Nanobody design against a fungal kinesin light chain

The target is a kinesin light chain from leotiomyceta, possibly a single domain of it, and the binder is a nanobody.

Target sequence: MANLASTYWNQGRWDDAEKLEVQVLETRKTKLGSDHPDTLTSMHNLAFTLQSQARHVEAHTLMEKWFQSRQQVLGKQHPYTQSSFDTLNGWRAEYSCNGCIVS

Starting nanobody: QVQLVESGGGLVQPGGSLRLSCVASGFTASSYRTNWFRQAPGKEREFVAGVLYIIDLTYYADSVKGRFTVSRDDAKNTVYLQMNSLKPEDTGVYYCKRRDYDIGITLWGQGTQVTVSS

Structure prediction before any mutation:
Amino acid sequence: MANLASTYWNQGRWDDAEKLEVQVLETRKTKLGSDHPDTLTSMHNLAFTLQSQARHVEAHTLMEKWFQSRQQVLGKQHPYTQSSFDTLNGWRAEYSCNGCIVS
Amino acid sequence: QVQLVESGGGLVQPGGSLRLSCVASGFTASSYRTNWFRQAPGKEREFVAGVLYIIDLTYYADSVKGRFTVSRDDAKNTVYLQMNSLKPEDTGVYYCKRRDYDIGITLWGQGTQVTVSS
């Protein structure tokens, strides 16, 4: 299911990828827990799929929740927490200044 | 068989409050997304707020953040939009849109009119 979602994503079939990603997220949350690394990977993947559909409010809010959960699991000083923070800040800059972002 | 019905719209003065309901029937609700949209006369339909059920994630357009709140009553299969501090700019037909990921369908409600006027 995750492999098929990745295939759809690479083909630009965002709606099909989203359906599978939500199903994977639900399964992982139920079997592994909300804070499990695989569950968090599923949240991250869904956020990128939403972003690719230009659903920026949904994607950004999900990415913020993903970041908060990852920080709590890994700690603020973990390298993955720091790279996650950089990703979130890049999205915040793009979202907060639609049409006025000068590269 | 499946149906999505909005209610709770009306005429309200600026600064007032309304609570919209989006009732889903014919769904076996366990994994869904429900978004609220609005459309003012002569304008495009715009996103307002929503919820992703599986992780209880609520999200809001900047124009309504802090004034509107999305909530749920799972026993009634209902999603609410609490609208506080209403402004004339909030006037429009409000629609709920639900994506049910278990049965793989997407539906719109019929809309409910909200008018904010003195």

The site is mostly helical. It includes a charged stretch (D15, E18, K19, E26, K29), nonpolar side chains (V22, L25, M43, L46, V57, L62), and their neighbours Q53, R55, E58, T61 and K65. All structures and outcomes here come from computational prediction of the interface, not from measurement. Numbering runs sequentially along each chain, without an antibody scheme. Each round edits the nanobody and is compared with the baseline, the best design so far.

Round 1 makes I54P/I55R/L57F in CDR2. I54 lies against target L25, E26 and K29, I55 against L25 and K65, and L57 against T61, L62 and K65. Computed binding goes down sharply, and no reliable pose emerges. Proline may distort the loop, and arginine brings positive charge toward target K65, but the effects cannot be separated.

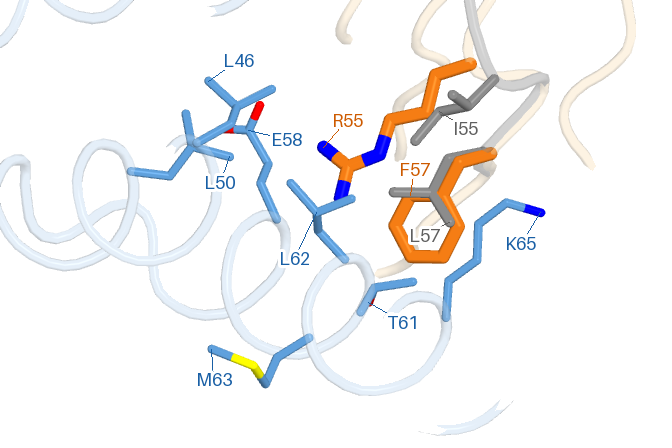
I55R and L57F overlaid on the baseline pose near target T61, L62 and K65, with old side chains gray, new ones orange and target residues blue. Dashes in these pictures mark polar contacts in a single prediction; the text follows the consensus of the predictions, so the two can differ.

Round 2 tries S30D/N35S/I54P. In CDR1, S30 grazes target E26 and N35 grazes E58, while I54 also makes a backbone hydrogen bond to K29. The variant scores far below the baseline and cannot be placed with confidence. Proline is again a suspect, as is an acid beside target E26.

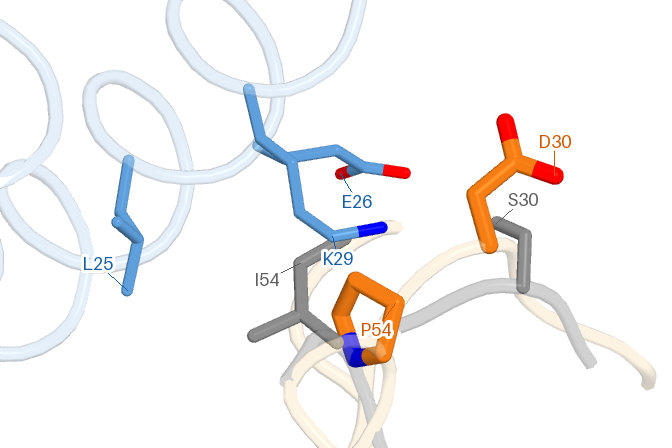
I54P and S30D overlaid on the baseline pose near target L25, E26 and K29.

Round 3 is S31K/N35K/Y101I. S31 and N35 touch the target only lightly, whereas Y101 in CDR3 hydrogen-bonds to E18 and rests on E18, K19 and V22. The set is predicted to be strongly deleterious, leaving the pose uncertain. Isoleucine lacks tyrosine's ring and hydroxyl, though the lysines may also contribute.

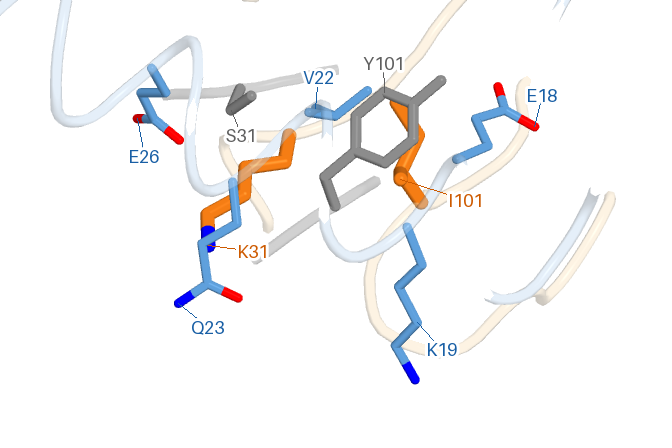
Y101I and S31K beside target E18, K19, V22 and E26.

Round 4 combines A29G/S31N/I54V. A29 has no steady contact, S31 brushes target V22 and E26, and I54 covers L25, E26 and K29. Computed binding goes up, and this becomes the baseline. N31 now hydrogen-bonds to target E26. V54 stops packing against K29 but keeps the backbone bond to it and its contacts with L25 and E26. Asparagine's longer reach is a plausible source of the gain, though it is not isolated.

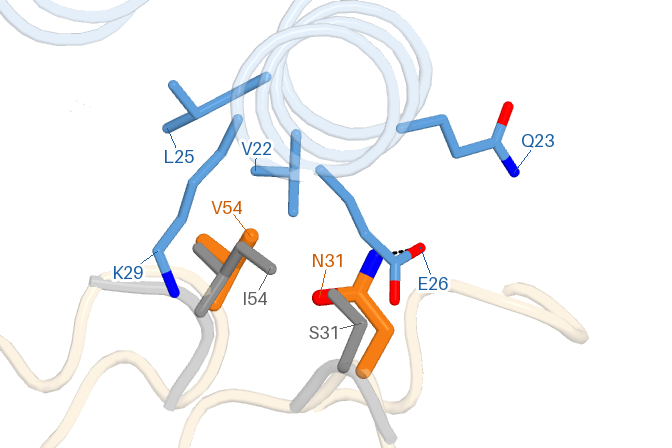
I54V and S31N beside target V22, L25, E26 and K29.

Round 5 introduces I55H/R99H/Y101F. I55 sits on target L25 and K65, R99 in CDR3 forms a salt bridge with D15, and Y101 bonds to E18. These edits are expected to hurt badly, and no dependable pose results. Histidine is shorter than arginine and mostly uncharged, and phenylalanine has no hydroxyl, so both links to the target's acids are probably lost.

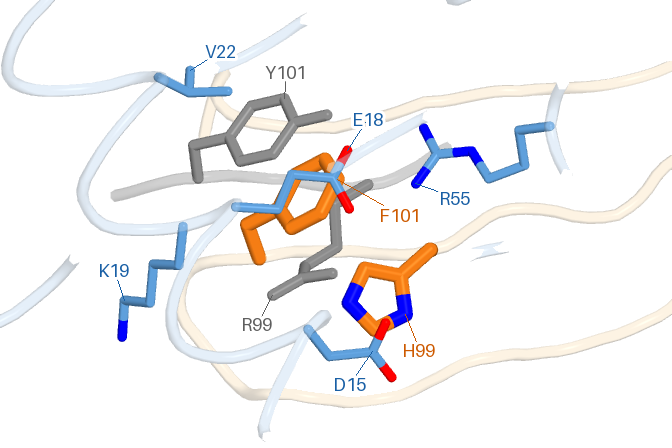
Y101F and R99H beside target D15, E18, K19 and V22.

Round 6 tests L52G/L57Y/Y101R. L52 skims target L46, L57 nestles among T61, L62 and K65, and Y101 spans E18 and V22. The result falls far below the baseline, with no settled pose. Tyrosine may be too bulky at 57, and arginine may replace the ring at 101 poorly.

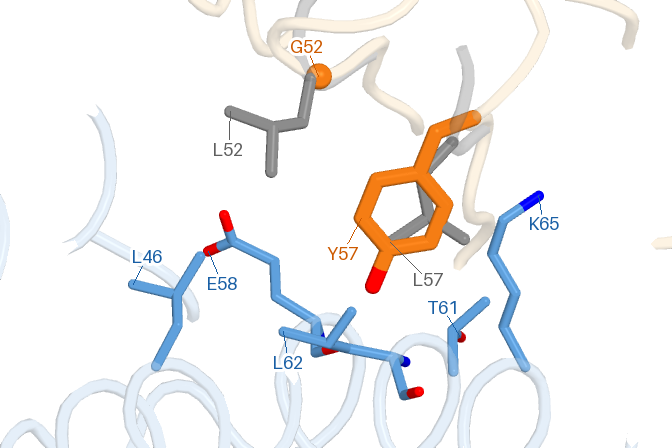
L57Y and L52G overlaid on the baseline pose near target L46, T61, L62 and K65.

Round 7 makes Y53K/I103L, in CDR2 and CDR3, where neither residue touches the target steadily. It scores above the baseline and is carried forward. The new side chains make no steady contact either. Binder N31 and V54 gain packing on target V22, while N31 loses its packing on E26 and Y101 its backbone bond to Q23. These shifts do not clearly explain the gain.

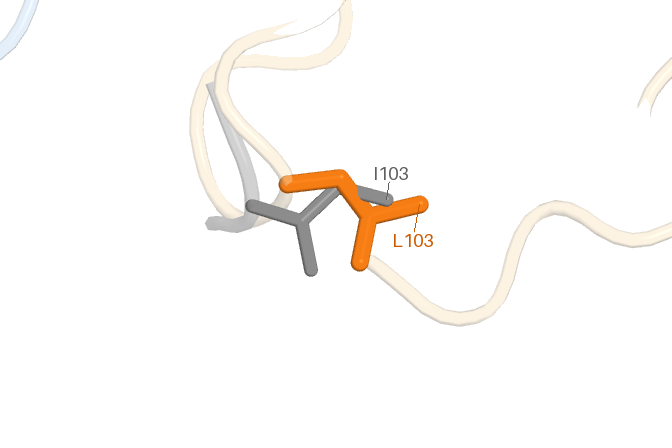
I103L, with no target residue close enough to draw.

Round 8 pairs L57H/R99E, replacing the leucine on target T61, L62 and K65 and the arginine bridged to D15. Computed binding drops steeply, and the pose becomes unreliable. Glutamate likely turns attraction to D15 into repulsion, and histidine may fit leucine's niche poorly.

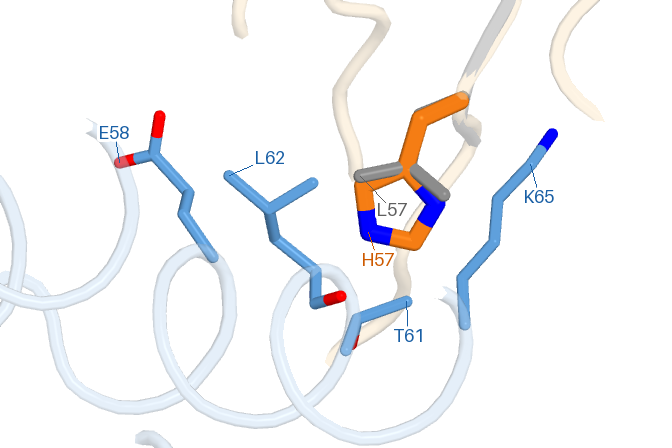
L57H overlaid on the baseline pose near target T61, L62 and K65.

Round 9 tries N31Y/I55V/D102H. N31 bonds to target E26 and touches V22, I55 rests on L25 with a backbone bond to K65, and D102 grazes Q23. The combination is predicted to be deleterious. Y31 leans on E26 without a hydrogen bond, V55 adds packing on M43 and K65, and H102 just reaches K19. The lost bond at 31 may outweigh the added packing.

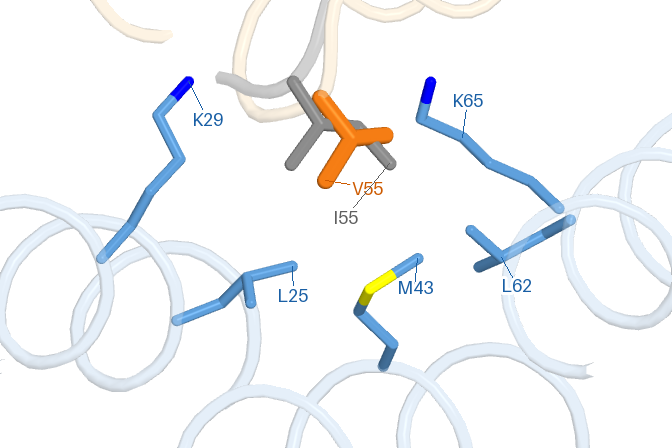
I55V beside target L25, M43 and K65.

Round 10 is S30Y/Y59E/D102G. S30 and D102 are marginal contacts, while Y59 in CDR2 hydrogen-bonds to target E58 and lies on E58 and T61. Computed binding goes down. Y30 gains a bond to target E26, binder R33 gains a salt bridge to E58, and G102 makes no steady contact. E59 keeps its packing but trades the hydrogen bond for a like charge beside E58, the likeliest cost.

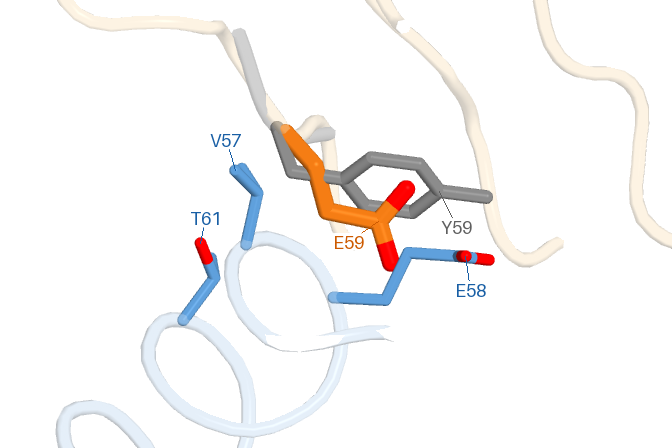
Y59E beside target V57, E58 and T61.

Round 11 brings R33L/K97Q/Y101R. R33 in CDR1 bridges to target E18 but also presses against the like-charged R55. K97 bonds to the backbone of target S103, and Y101 to E18. The variant scores far lower and has no trustworthy pose. Losing Y101 is a recurring suspect, though the other edits also alter polar contacts.

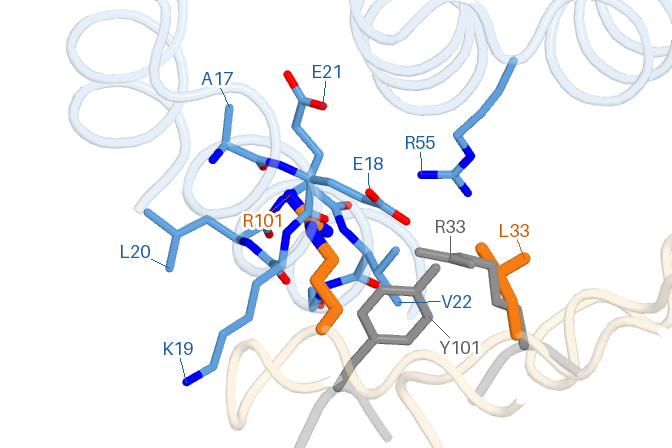
Y101R and R33L overlaid on the baseline pose near target E18, V22 and R55.

Round 12 makes L52K/V54Y/R99S. L52 is just within reach of target L46, V54 sits on V22, L25 and E26, and R99 pairs with D15. A large loss in binding is predicted, with no convincing pose. Tyrosine may crowd the helix, and serine cannot supply the salt bridge.

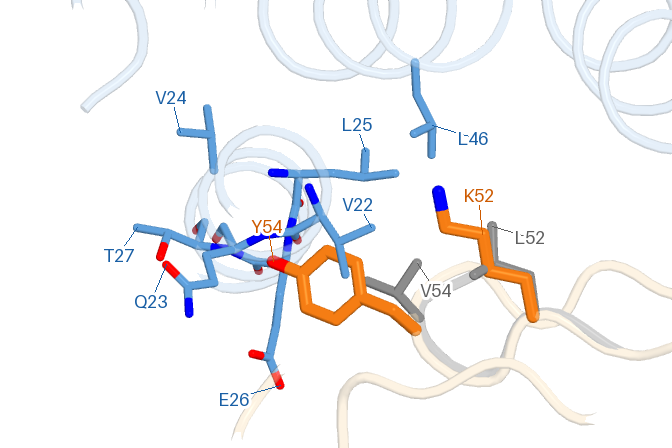
V54Y and L52K overlaid on the baseline pose near target V22, L25, E26 and L46.

Round 13 tests N31H/L52I/V54N. N31 bonds to target E26, L52 grazes L46, and V54 packs against L25 and bonds through its backbone to K29. The edits are expected to hurt. H31 keeps only glancing contacts, I52 reaches V22, and N54 bonds to E26 but leaves L25. The backbone bond to K29 passes to binder I55, and L57 loses target T61. A polar residue at 54 may shift the loop off its nonpolar footing.

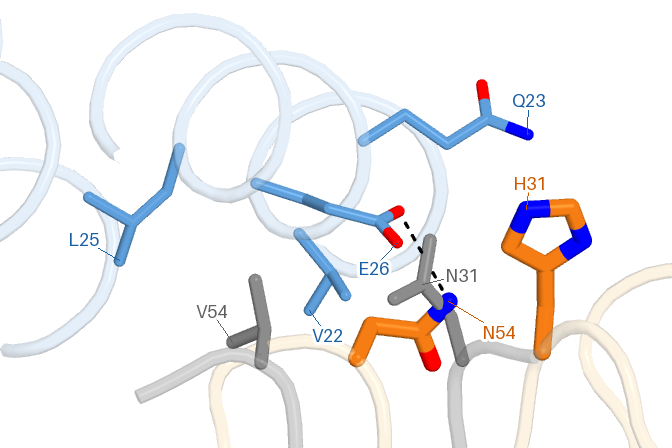
V54N and N31H beside target V22, Q23, L25 and E26.

Round 14 combines S30G/R33A/G104S. S30 brushes target E26, R33 lies between E18 and R55, and G104 in CDR3 grazes K19. Computed binding goes up, giving a new baseline. G30 and A33 make no steady contact, while S104 hydrogen-bonds to and packs against target K19. Binder R99 now bridges to E18 as well as D15, although it too comes near R55. R99 taking over from R33 and the new serine bond could both contribute.

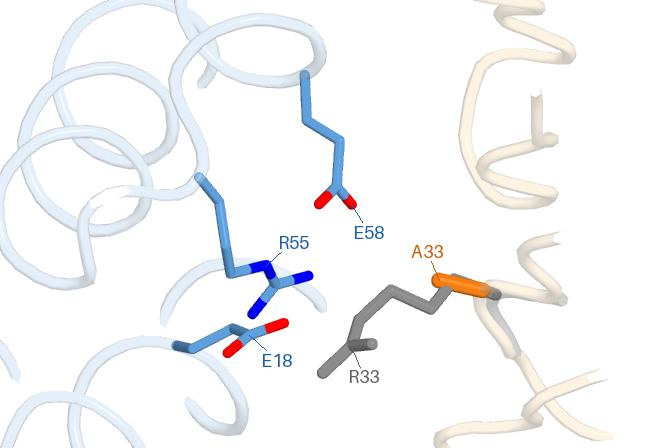
R33A beside target E18, R55 and E58.

Round 15 tries L57A/Y59R, changing the residues that cover target E58, T61, L62 and K65. It scores far below the baseline, without a reliable pose. Alanine probably leaves a gap, and arginine, despite complementing E58 in charge, may not replace the ring's packing.

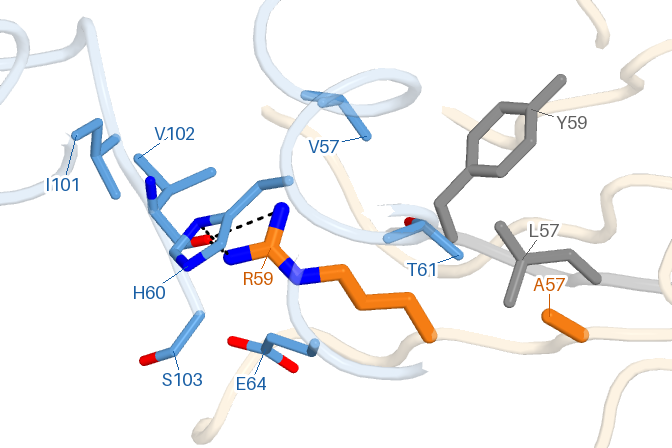
Y59R and L57A beside target V57, H60, T61 and E64.

Round 16 is I55K/L57F/R99G. I55 touches target L25, L57 meets T61, L62 and K65, and R99 bridges D15 and E18. The set is predicted to be strongly deleterious, and the pose is uncertain. Glycine removes the salt bridges, while lysine and phenylalanine may disturb the aliphatic packing.

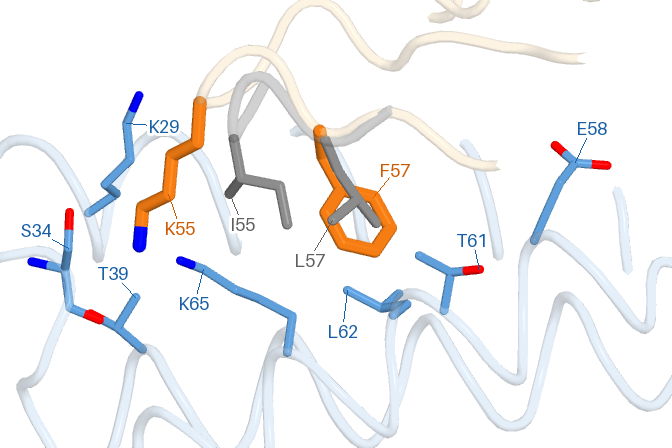
L57F and I55K overlaid on the baseline pose near target K29, T61, L62 and K65.

Round 17 makes L52I/V54S/S104Y. L52 skims target L46, V54 covers V22, L25 and E26, and S104 bonds to K19. Computed binding falls a long way, with no clear pose. Serine offers little nonpolar surface at 54, and tyrosine may be too large beside K19.

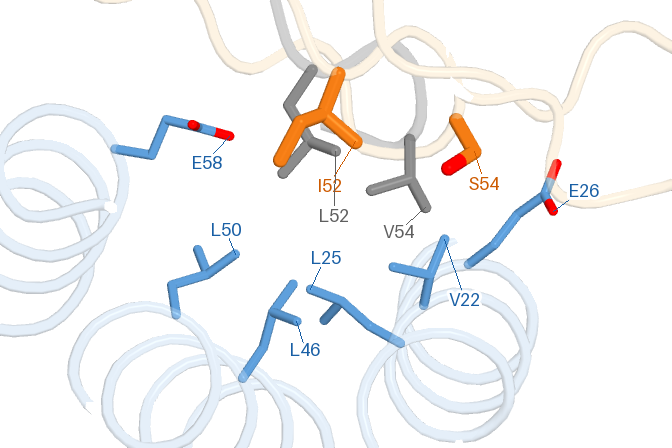
V54S and L52I beside target V22, L25, E26 and L46.

The best design overall comes from round 14 and carries A29G/S30G/S31N/R33A/Y53K/I54V/I103L/G104S. It scores far above the start, and its predicted interface is moderately confident.

Final nanobody: QVQLVESGGGLVQPGGSLRLSCVASGFTGGNYATNWFRQAPGKEREFVAGVLKVIDLTYYADSVKGRFTVSRDDAKNTVYLQMNSLKPEDTGVYYCKRRDYDLSITLWGQGTQVTVSS

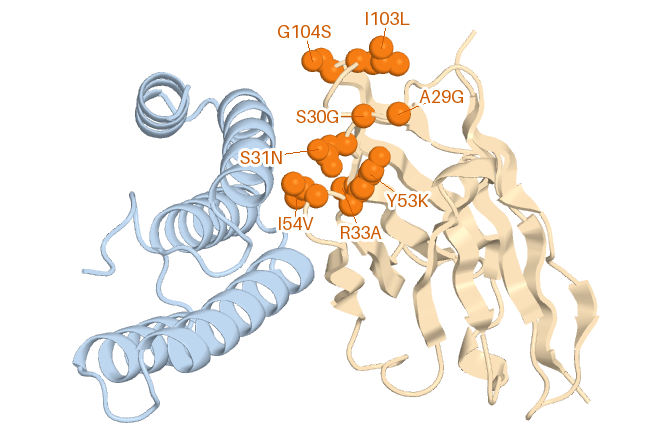
The final complex, with the target pale blue, the binder pale orange and side chains that differ from the start as orange spheres.

The predictions favor polar partners for the target's charges: binder R99 for D15 and E18, Y101 for E18 and V22, N31 for E26, a small serine at 104 for K19, and Y59 and N35 for E58. Between these they favor compact aliphatic packing, with V54 on target V22, L25 and E26, I55 on L25, and L57 on T61, L62 and K65. Framework F47 covers target V57, and alanine is accepted at 33.

They disfavor proline, aromatic or polar residues at 54, positive charge at 55, rings or alanine at 57, charge at 59, and replacing R99 or Y101. Every edit was made alongside others, so these preferences are patterns across variants rather than isolated effects.